Designing a minibinder for a Glaciecola DUF2141 protein

The target is a DUF2141 domain-containing protein from Glaciecola.

Target sequence: MNLFQQLTLGSILVLSATAFTQAAEIQLTVSNIQVAKGSIQIAIFNSEETYNNGKAVVTKSIKVTADKLDVSFPNLIDGEYAIKLLHDENDNGRLDTNLVGMPTEGYGFSNNAGRFGPASYADANFAVVGDTPITINIR

Starting binder: LEREYEELIELLGEEGNERGRAYIRARVLRARELVESGRVSPDKAEELLLSIADFAYERAGVSEEFYRRNVAMVRRLVRAVRAAQ

A model of the two together, with the target as the first chain:
């Protein structure tokens, strides 16, 4: 009886599919858009250093056609993030300011931070764990 | 005019936190620099200072009563600026 002694030395291939635990998504709603023209410029940062240095991990430009828009950012790692918005009403790619540096176009920060000017990372950061809805009002 | 600018900065930034008050101060002092260096007229400086009051009302959400106080303070300051020219 050779069958019992003929143990098949098959390769046990253990495949771990861990990608799903790392596929977080930010589900952003931008509200209070004052005029249906130009674009919303969106920048997402994943640390205080990148936030302060302006090195976004994701950017997107969305044409404005209403006073509100929804946009998703998939394929993120769980962690801390912060979002900066500007309403580029004339599509010149920047937030327009007057001679003293006051914004002449809309802007926003995550957590609706930055009541009296640009928000710190400490005020703007939020946790992303899986699918994360967030709403930012344009100021 | 030092006292008048300080009074305006304090009023405009009253509802702000430390960062917000610093932000407001920097914007007001920039307007002062522009008018005192002759790079803008007192009329232009008034427009710029009113834009800071407008910002506080429209974007930071201060009350209409507070906005009217801010506007009145700006106009008073600029009257003093014109008188000093």
């Amino acid at each position: 009886m050779n069958l019992f002694q003929q143990l098949t030395l098959g390769s046990i291939l253990v495949l771990s599919a861990t990608a799903f635990t790392q596929a977080a998504e930010i589900q952003l709603t931008v509200s209070n858009i004052q005029v249906a023209k130009g674009s919303i410029q969106i920048a997402i940062f994943n640390s205080e250093e990148t936030y302060n240095n302006g090195k976004a991990v994701v950017t997107k430009s969305i044409k404005v056609t209403a006073d509100k828009l929804d946009v998703s950012f998939p394929n993120l790692i769980d962690g801390e993030y912060a979002i900066k918005l500007l309403h580029d009403e004339n599509d010149n790619g920047r937030l327009d300011t007057n001679l003293v540096g006051m914004p002449t176009e809309g802007y926003g920060f995550s957590n609706n931070a930055g009541r009296f000017g640009p928000a710190s990372y400490a005020d703007a950061n939020f946790a992303v764990v899986g699918d994360t809805p967030i709403t930012i009002n344009i100021r | 005019l030092e006292r008048e600018y300080e009074e305006l900065i304090e009023l405009l930034g009253e509802e702000g936190n430390e960062r917000g008050r610093a932000y407001i101060r920097a914007r007001v002092l920039r307007a002062r620099e522009l008018v005192e260096s002759g790079r803008v007229s007192p009329d232009k400086a008034e427009e710029l200072l009113l834009s800071i009051a407008d910002f506080a009302y429209e974007r930071a959400g201060v009350s209409e009563e507070f906005y009217r106080r801010n506007v009145a303070m700006v106009r008073r300051l600029v009257r003093a600026v014109r008188a000093a020219q």

All structures and binding effects described here come from computer prediction, not from laboratory tests.

Is the Gly16Leu + Tyr23Lys mutant predicted to hold the target more tightly than the starting baseline? Binder Gly16, in a loop, grazes target Phe116, while Tyr23 in helix 2 lies against target Met102, Phe116, Gly117 and Pro118. Seemingly not; its predicted grip loosens sharply. No reliable pose emerges, perhaps because charged lysine is a poor substitute for a ring on this nonpolar patch.

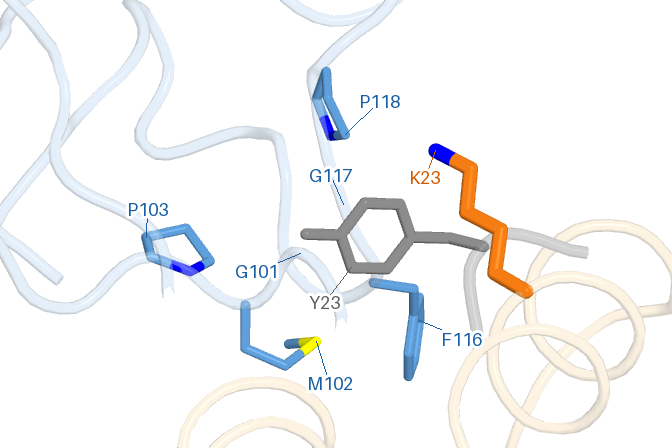
Tyr23Lys near target Met102, Phe116 and Pro118, with the old side chain gray, the new one orange and target residues blue. Only one of the repeated predictions is pictured each time, with dashes for its possible hydrogen bonds; the text follows the consensus of the predictions, so the two can differ.

What is the impact of Arg30Phe + Leu34Thr + Phe55Ile? In helix 2, binder Arg30 touches target Val100 and Leu34 touches target Leu99; Phe55 in helix 3 meets target Met102, Pro103, Tyr107 and Phe116. Predicted binding strength falls steeply. The model cannot place this binder with confidence. Shrinking two hydrophobic side chains may leave gaps, though no edit is tested alone.

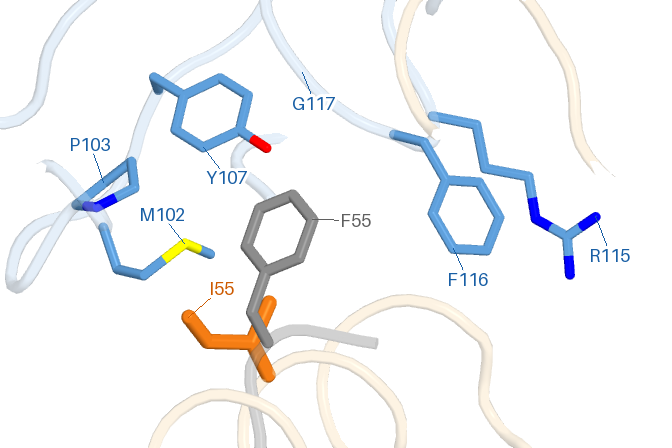
Phe55Ile, laid onto the baseline pose, near target Met102, Tyr107 and Phe116.

Is the binder predicted to bind better with Leu11Val + Glu15Leu? Its Leu11 in helix 1 has no steady target contact, while loop residue Glu15 forms a salt bridge with target Arg115 and touches target Phe116. No, it is predicted to bind far worse. Leu15 still reaches Phe116 but cannot pair with the arginine. That loss may contribute, or Val11, still away from the target, may unsettle its helix.

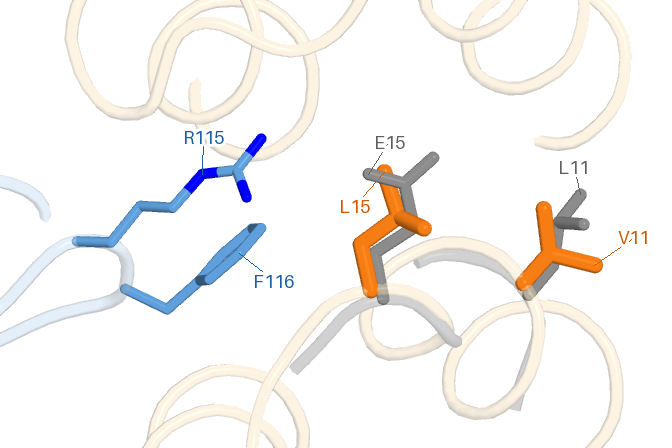
Leu11Val + Glu15Leu with target Arg115 and Phe116.

Is Arg19Gly + Tyr23Phe + Arg59Ala harmful or helpful? Binder Arg19 in helix 2 hydrogen-bonds to the backbone of target Pro118 and touches Ser120, Tyr23 covers the Met102 and Pro118 patch, and Arg59 in helix 3 hydrogen-bonds with target Arg139. Very harmful, the prediction says. No convincing complex forms, possibly because all three edits strip away hydrogen-bonding groups and glycine weakens a helix.

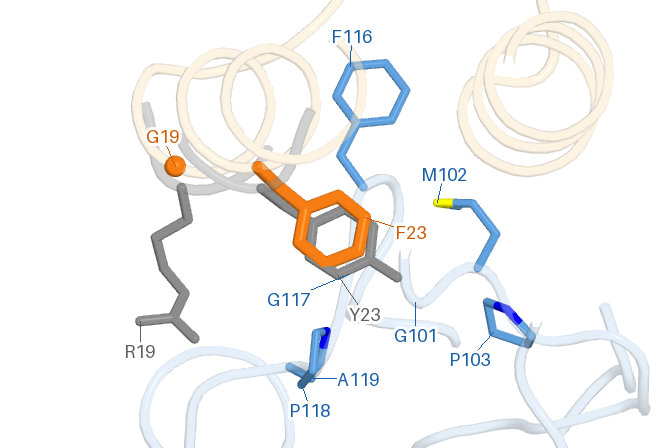
Arg19Gly + Tyr23Phe near target Met102, Phe116 and Pro118.

What would you expect Glu15Leu + Gly16Ala + Phe66His to do? Binder Glu15 pairs with target Arg115, Gly16 brushes target Phe116, and Phe66 in helix 4 makes no lasting target contact. Probably strengthen binding, by prediction, and this mutant becomes the baseline. Binder Leu15, Ala16 and Val62 all rest on Phe116, while His66 stays clear. The salt bridge is evidently dispensable here, and a nonpolar surround for the target's ring may compensate.

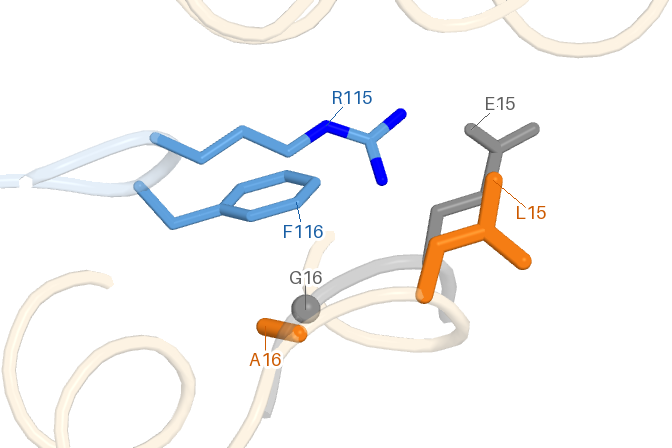
Glu15Leu + Gly16Ala with target Arg115 and Phe116.

If we introduce Arg59Asp + Ala60Phe, should the binder improve? Its Arg59 now hydrogen-bonds to the backbone of target Pro103, Glu105 and Arg139, and neighboring Ala60 sits against target Arg115 and Phe116. No, expect a large decline. Asp59 gains a salt bridge to Arg139 and a hydrogen bond to target Tyr107, but the backbone bonds disappear. Phe60 reaches target Phe116 and Gly117, and its bulk may explain why binder Leu15 and Ala16 lose Phe116.

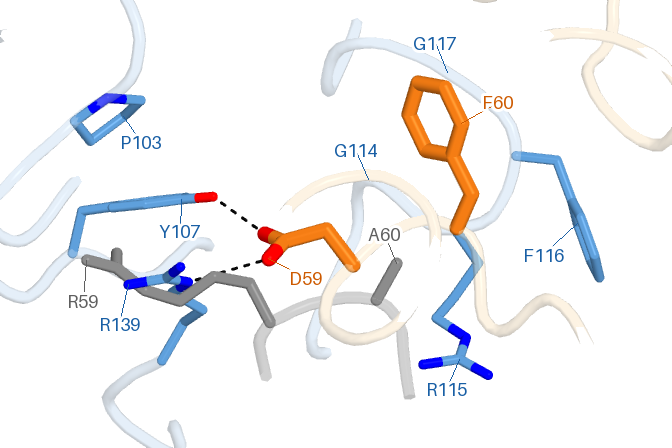
Arg59Asp + Ala60Phe near target Tyr107, Phe116 and Arg139.

Is Leu48Met + Phe55Val expected to give a tighter hold? In helix 3, binder Leu48 lies along target Asn98, Leu99 and Val100, and Phe55 fills the space by target Met102, Tyr107 and Phe116. Seemingly not; the modelled grip is much looser. The binder's placement becomes uncertain. Valine is probably too small to replace the ring, though Met48 may also hurt.

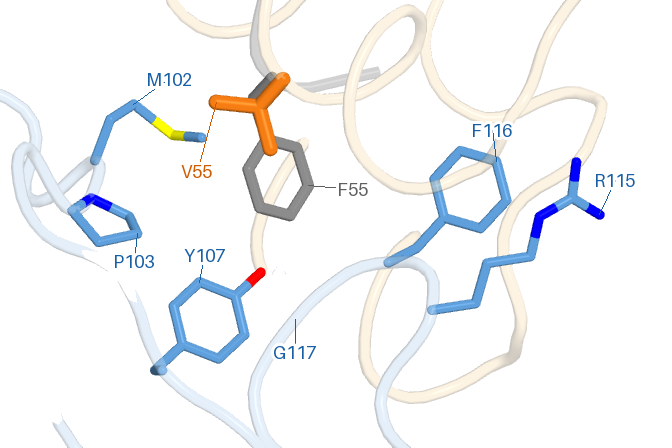
Phe55Val, laid onto the baseline pose, near target Met102, Tyr107 and Phe116.

How does Ile52Lys + Phe55Leu affect predicted binding? Binder Ile52, also in helix 3, contacts target Val100 and Met102, next to the site Phe55 fills. Computed strength drops heavily. Without a dependable pose, we can only infer that a charge among greasy side chains, the missing ring, or both are costly.

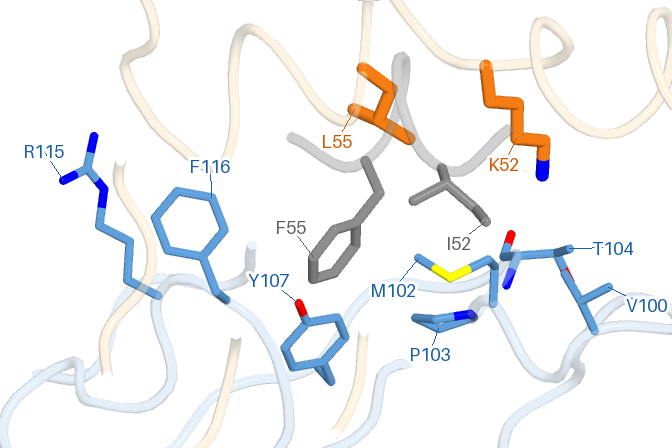
Ile52Lys + Phe55Leu, laid onto the baseline pose, near target Val100, Met102 and Tyr107.

Is computed binding better with Ala16Gly + Tyr23Phe? Binder Ala16 rests on target Phe116, and Tyr23 on target Met102, Gly117 and Pro118. No, it is predicted to be much worse. Phe23 keeps those partners, but Gly16 hardly reaches Phe116, and binder Arg19 and Arg59 lose their hydrogen bonds to target Pro118 and Pro103. A floppier loop or the missing hydroxyl could be responsible.

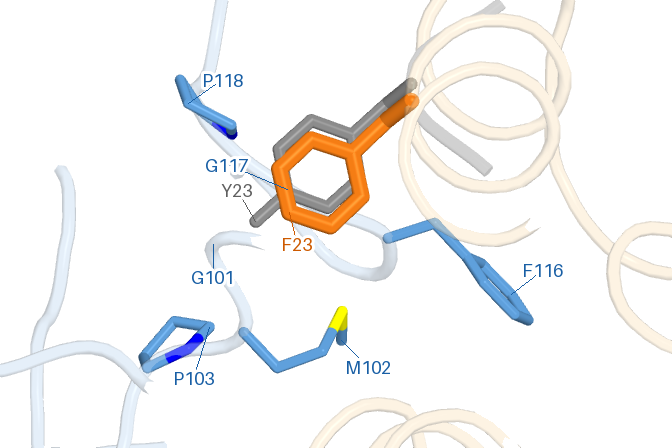
Tyr23Phe near target Met102, Gly117 and Pro118.

Does Tyr23Val + Phe55Leu + Ala60Met harm or help the complex? The binder's Tyr23 and Phe55 both touch target Met102, and Ala60 nestles against target Arg115 and Phe116. It harms it greatly in the model. No trustworthy arrangement appears, plausibly because two broad rings vanish while a longer side chain crowds position 60.

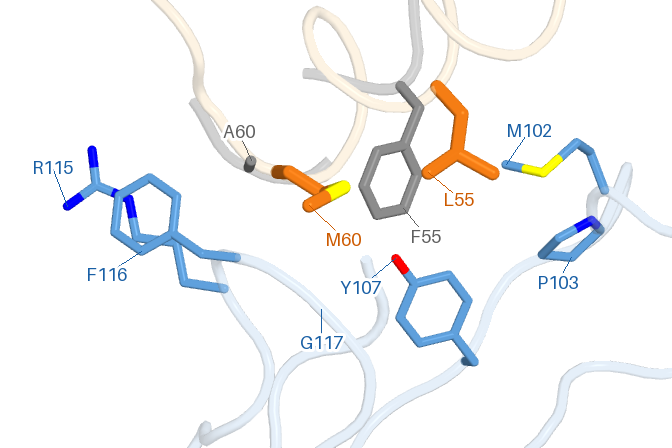
Phe55Leu + Ala60Met near target Met102, Arg115 and Phe116.

What might Leu12Lys + Tyr23Val do? Binder Leu12 in helix 1 only skims target Phe116, whereas Tyr23 spans target Met102, Gly117 and Pro118. Probably weaken binding severely, according to the prediction. The docking is again unresolved. Valine likely cannot cover the same surface, and Lys12 may disturb the binder's own packing.

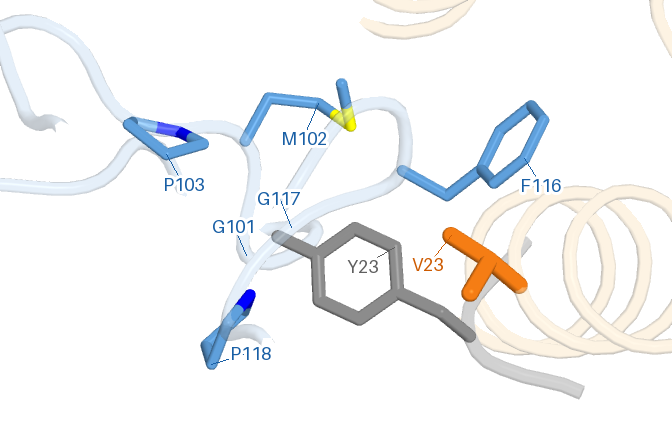
Tyr23Val near target Met102, Gly117 and Pro118.

Should we expect improvement from Leu12Asp + Leu48Arg? Binder Leu12 lies at the fringe of target Phe116, and Leu48 against the target loop from Asn98 to Val100. No, expect a steep decline. The model settles on no clear binding mode; both edits put charges where nonpolar packing is probably needed.

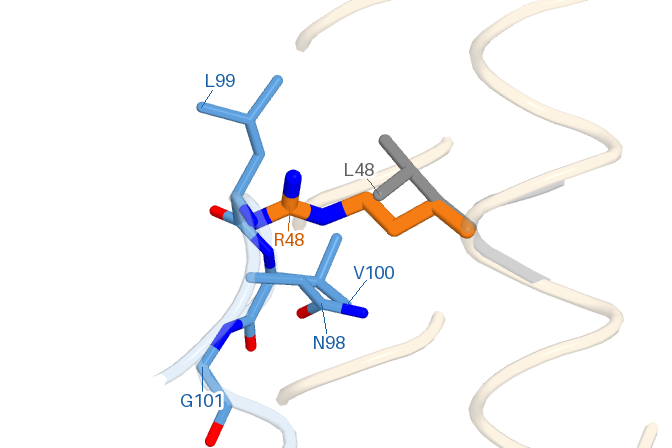
Leu48Arg, laid onto the baseline pose, near target Asn98, Leu99 and Val100.

Is the Leu15Lys + Arg19Tyr mutant expected to grip more tightly? Binder Leu15 touches target Phe116, and Arg19 bonds to the backbone of target Pro118 beside Ser120. Seemingly not; its predicted grip loosens. Lys15 retains Phe116 and Tyr19 retains Ser120, but the Pro118 bond goes. That loss may matter, as may repulsion between Lys15 and target Arg115.

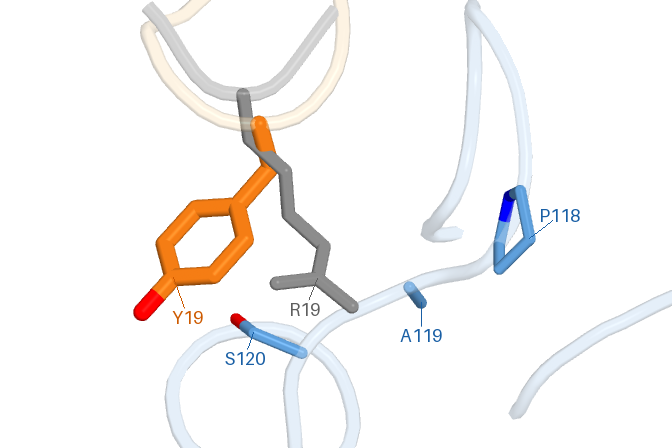
Arg19Tyr near target Pro118 and Ser120.

What impact does Asn17Pro + Ala56Leu have? Binder loop residue Asn17 just reaches target Asp123, and Ala56 in helix 3 scarcely meets target Phe116. Predicted binding strength increases, giving a new baseline. Pro17 and Leu56 both press on Phe116, although binder Ile24 loses it. The ring likely benefits from a snugger hydrophobic enclosure, and proline may stiffen the loop.

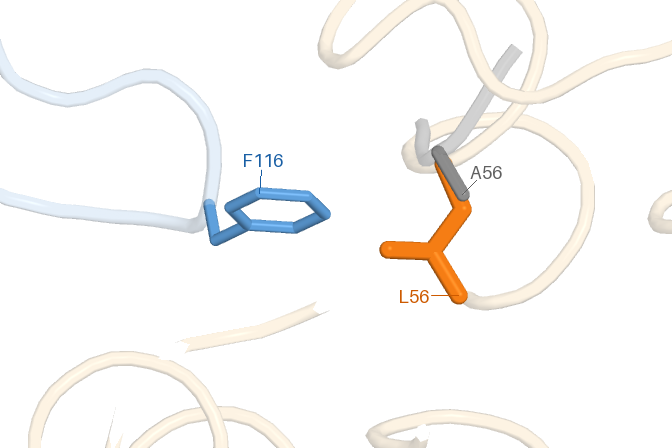
Ala56Leu beside target Phe116.

Is the binder predicted to do better with Phe55Tyr + Gly61Ala? Its Phe55 contacts target Met102, Pro103, Tyr107 and Phe116, and loop residue Gly61 grazes target Arg115. No, modelled binding is worse. Tyr55 hydrogen-bonds to Tyr107 and the backbone of target Gly117 but gives up Phe116, and binder Arg59 loses target Glu105 and Tyr107. The new bonds may not repay those losses, or Ala61, still barely in contact, may strain the loop.

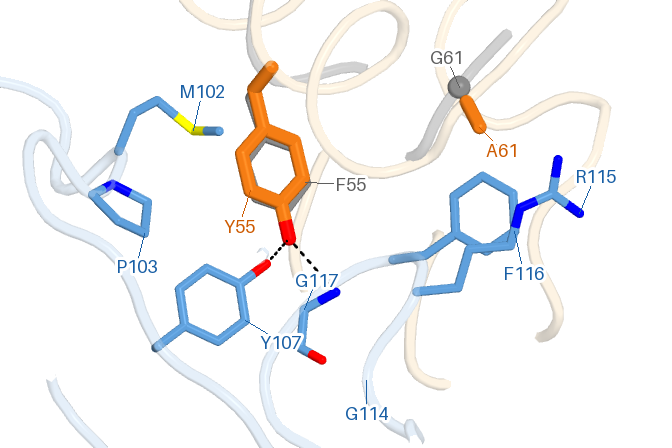
Phe55Tyr + Gly61Ala near target Tyr107, Arg115, Phe116 and Gly117.

Is Arg19Lys + Phe55Trp harmful or helpful? Binder Arg19 engages target Pro118 and Ser120, while Phe55 sits among target Met102, Pro103, Tyr107 and Phe116. Helpful, by prediction, so both edits join the baseline. Lys19 drops the Pro118 bond and only brushes Ser120. Trp55 covers target Met102, Phe116 and Gly117 and hydrogen-bonds to Tyr107. Unlike tyrosine, it adds that bond while keeping Phe116, which may explain the gain.

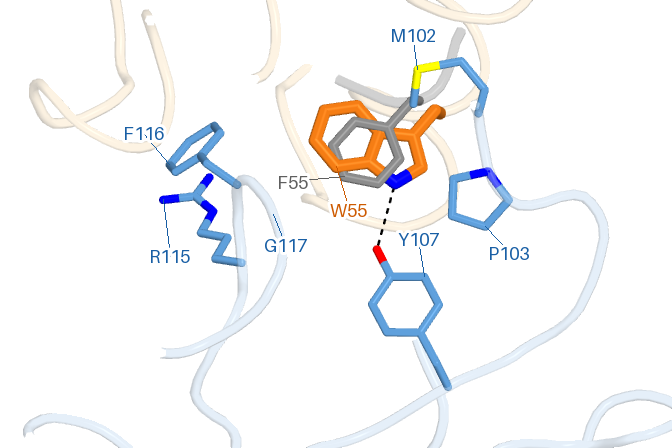
Phe55Trp near target Met102, Tyr107, Phe116 and Gly117.

What would Ala22Gln + Tyr23Phe + Trp55Phe do? Binder Ala22 in helix 2 has no stable target contact, Tyr23 lies on target Gly117 and Pro118, and Trp55 bonds to target Tyr107. Probably weaken binding greatly, the model suggests. Gln22 stays off the target and both phenylalanines pack well, but the Tyr107 bond is gone. That may contribute; the contacts do not explain so large a drop.

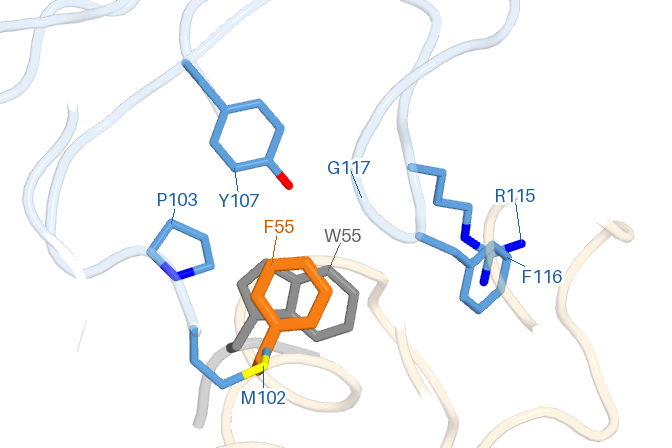
Trp55Phe near target Met102, Tyr107 and Phe116.

Should Arg27Gln + Arg59Tyr improve the binder? Its Arg27 in helix 2 leans on target Val100 and Met102, while Arg59 touches target Tyr107 and hydrogen-bonds with target Arg139. No, expect a major decline. Gln27 keeps both partners, but Tyr59 merely touches Arg139, losing the hydrogen bonds and Tyr107. That makes position 59 the likelier cause.

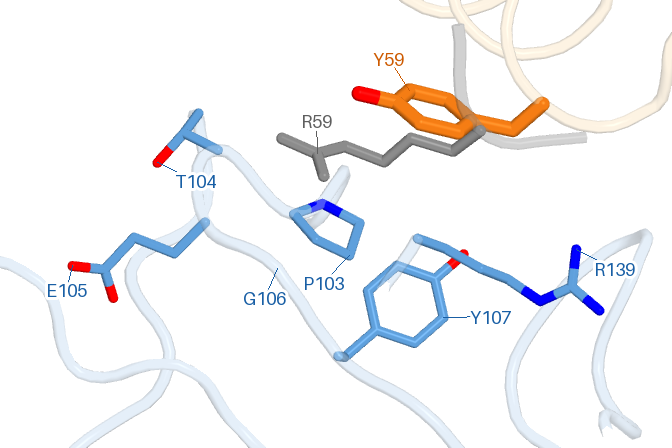
Arg59Tyr near target Tyr107 and Arg139.

The best design, predicted to bind far better than the start and with a confidently modelled interface, carries Glu15Leu + Gly16Ala + Asn17Pro + Arg19Lys + Phe55Trp + Ala56Leu + Phe66His.

Final binder: LEREYEELIELLGELAPEKGRAYIRARVLRARELVESGRVSPDKAEELLLSIADWLYERAGVSEEHYRRNVAMVRRLVRAVRAAQ

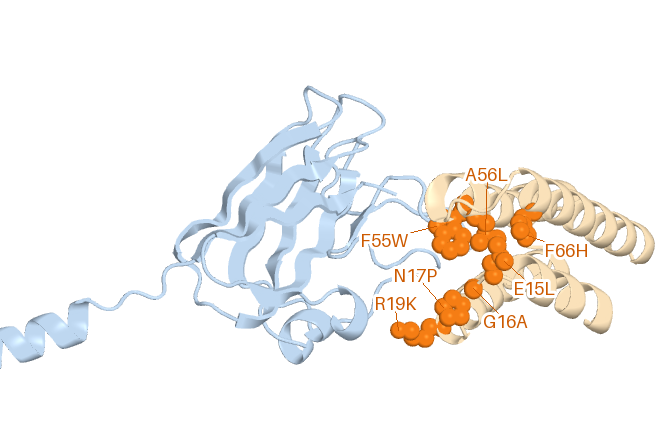
The final complex, with the target pale blue, the binder pale orange and side chains that differ from the start as orange spheres.

What does this target want? Since edits always come in groups, individual preferences remain inferences. The predictions favor enclosing target Phe116 with nonpolar binder residues: Leu15, Ala16, Pro17, Leu56 and a small Ala60. They favor tryptophan at binder position 55, packing on target Met102 and Phe116 while bonding to Tyr107, along with Tyr23 over target Gly117 and Pro118, and Arg59 against target Tyr107 and Arg139. Along the target loop from Asn98 to Met102, the best design keeps hydrophobic Leu34, Leu48 and Ile52, the long side chains of Arg27 and Arg30, and a hydrogen bond from Ser51 to target Asn98.

The predictions argue against replacing binder Tyr23 or Arg59, putting aliphatic side chains at 55, enlarging 60, or adding charge at 12, 48 or 52. In these models, a new salt bridge or hydrogen bond does not rescue a mutant that loses packing on target Phe116.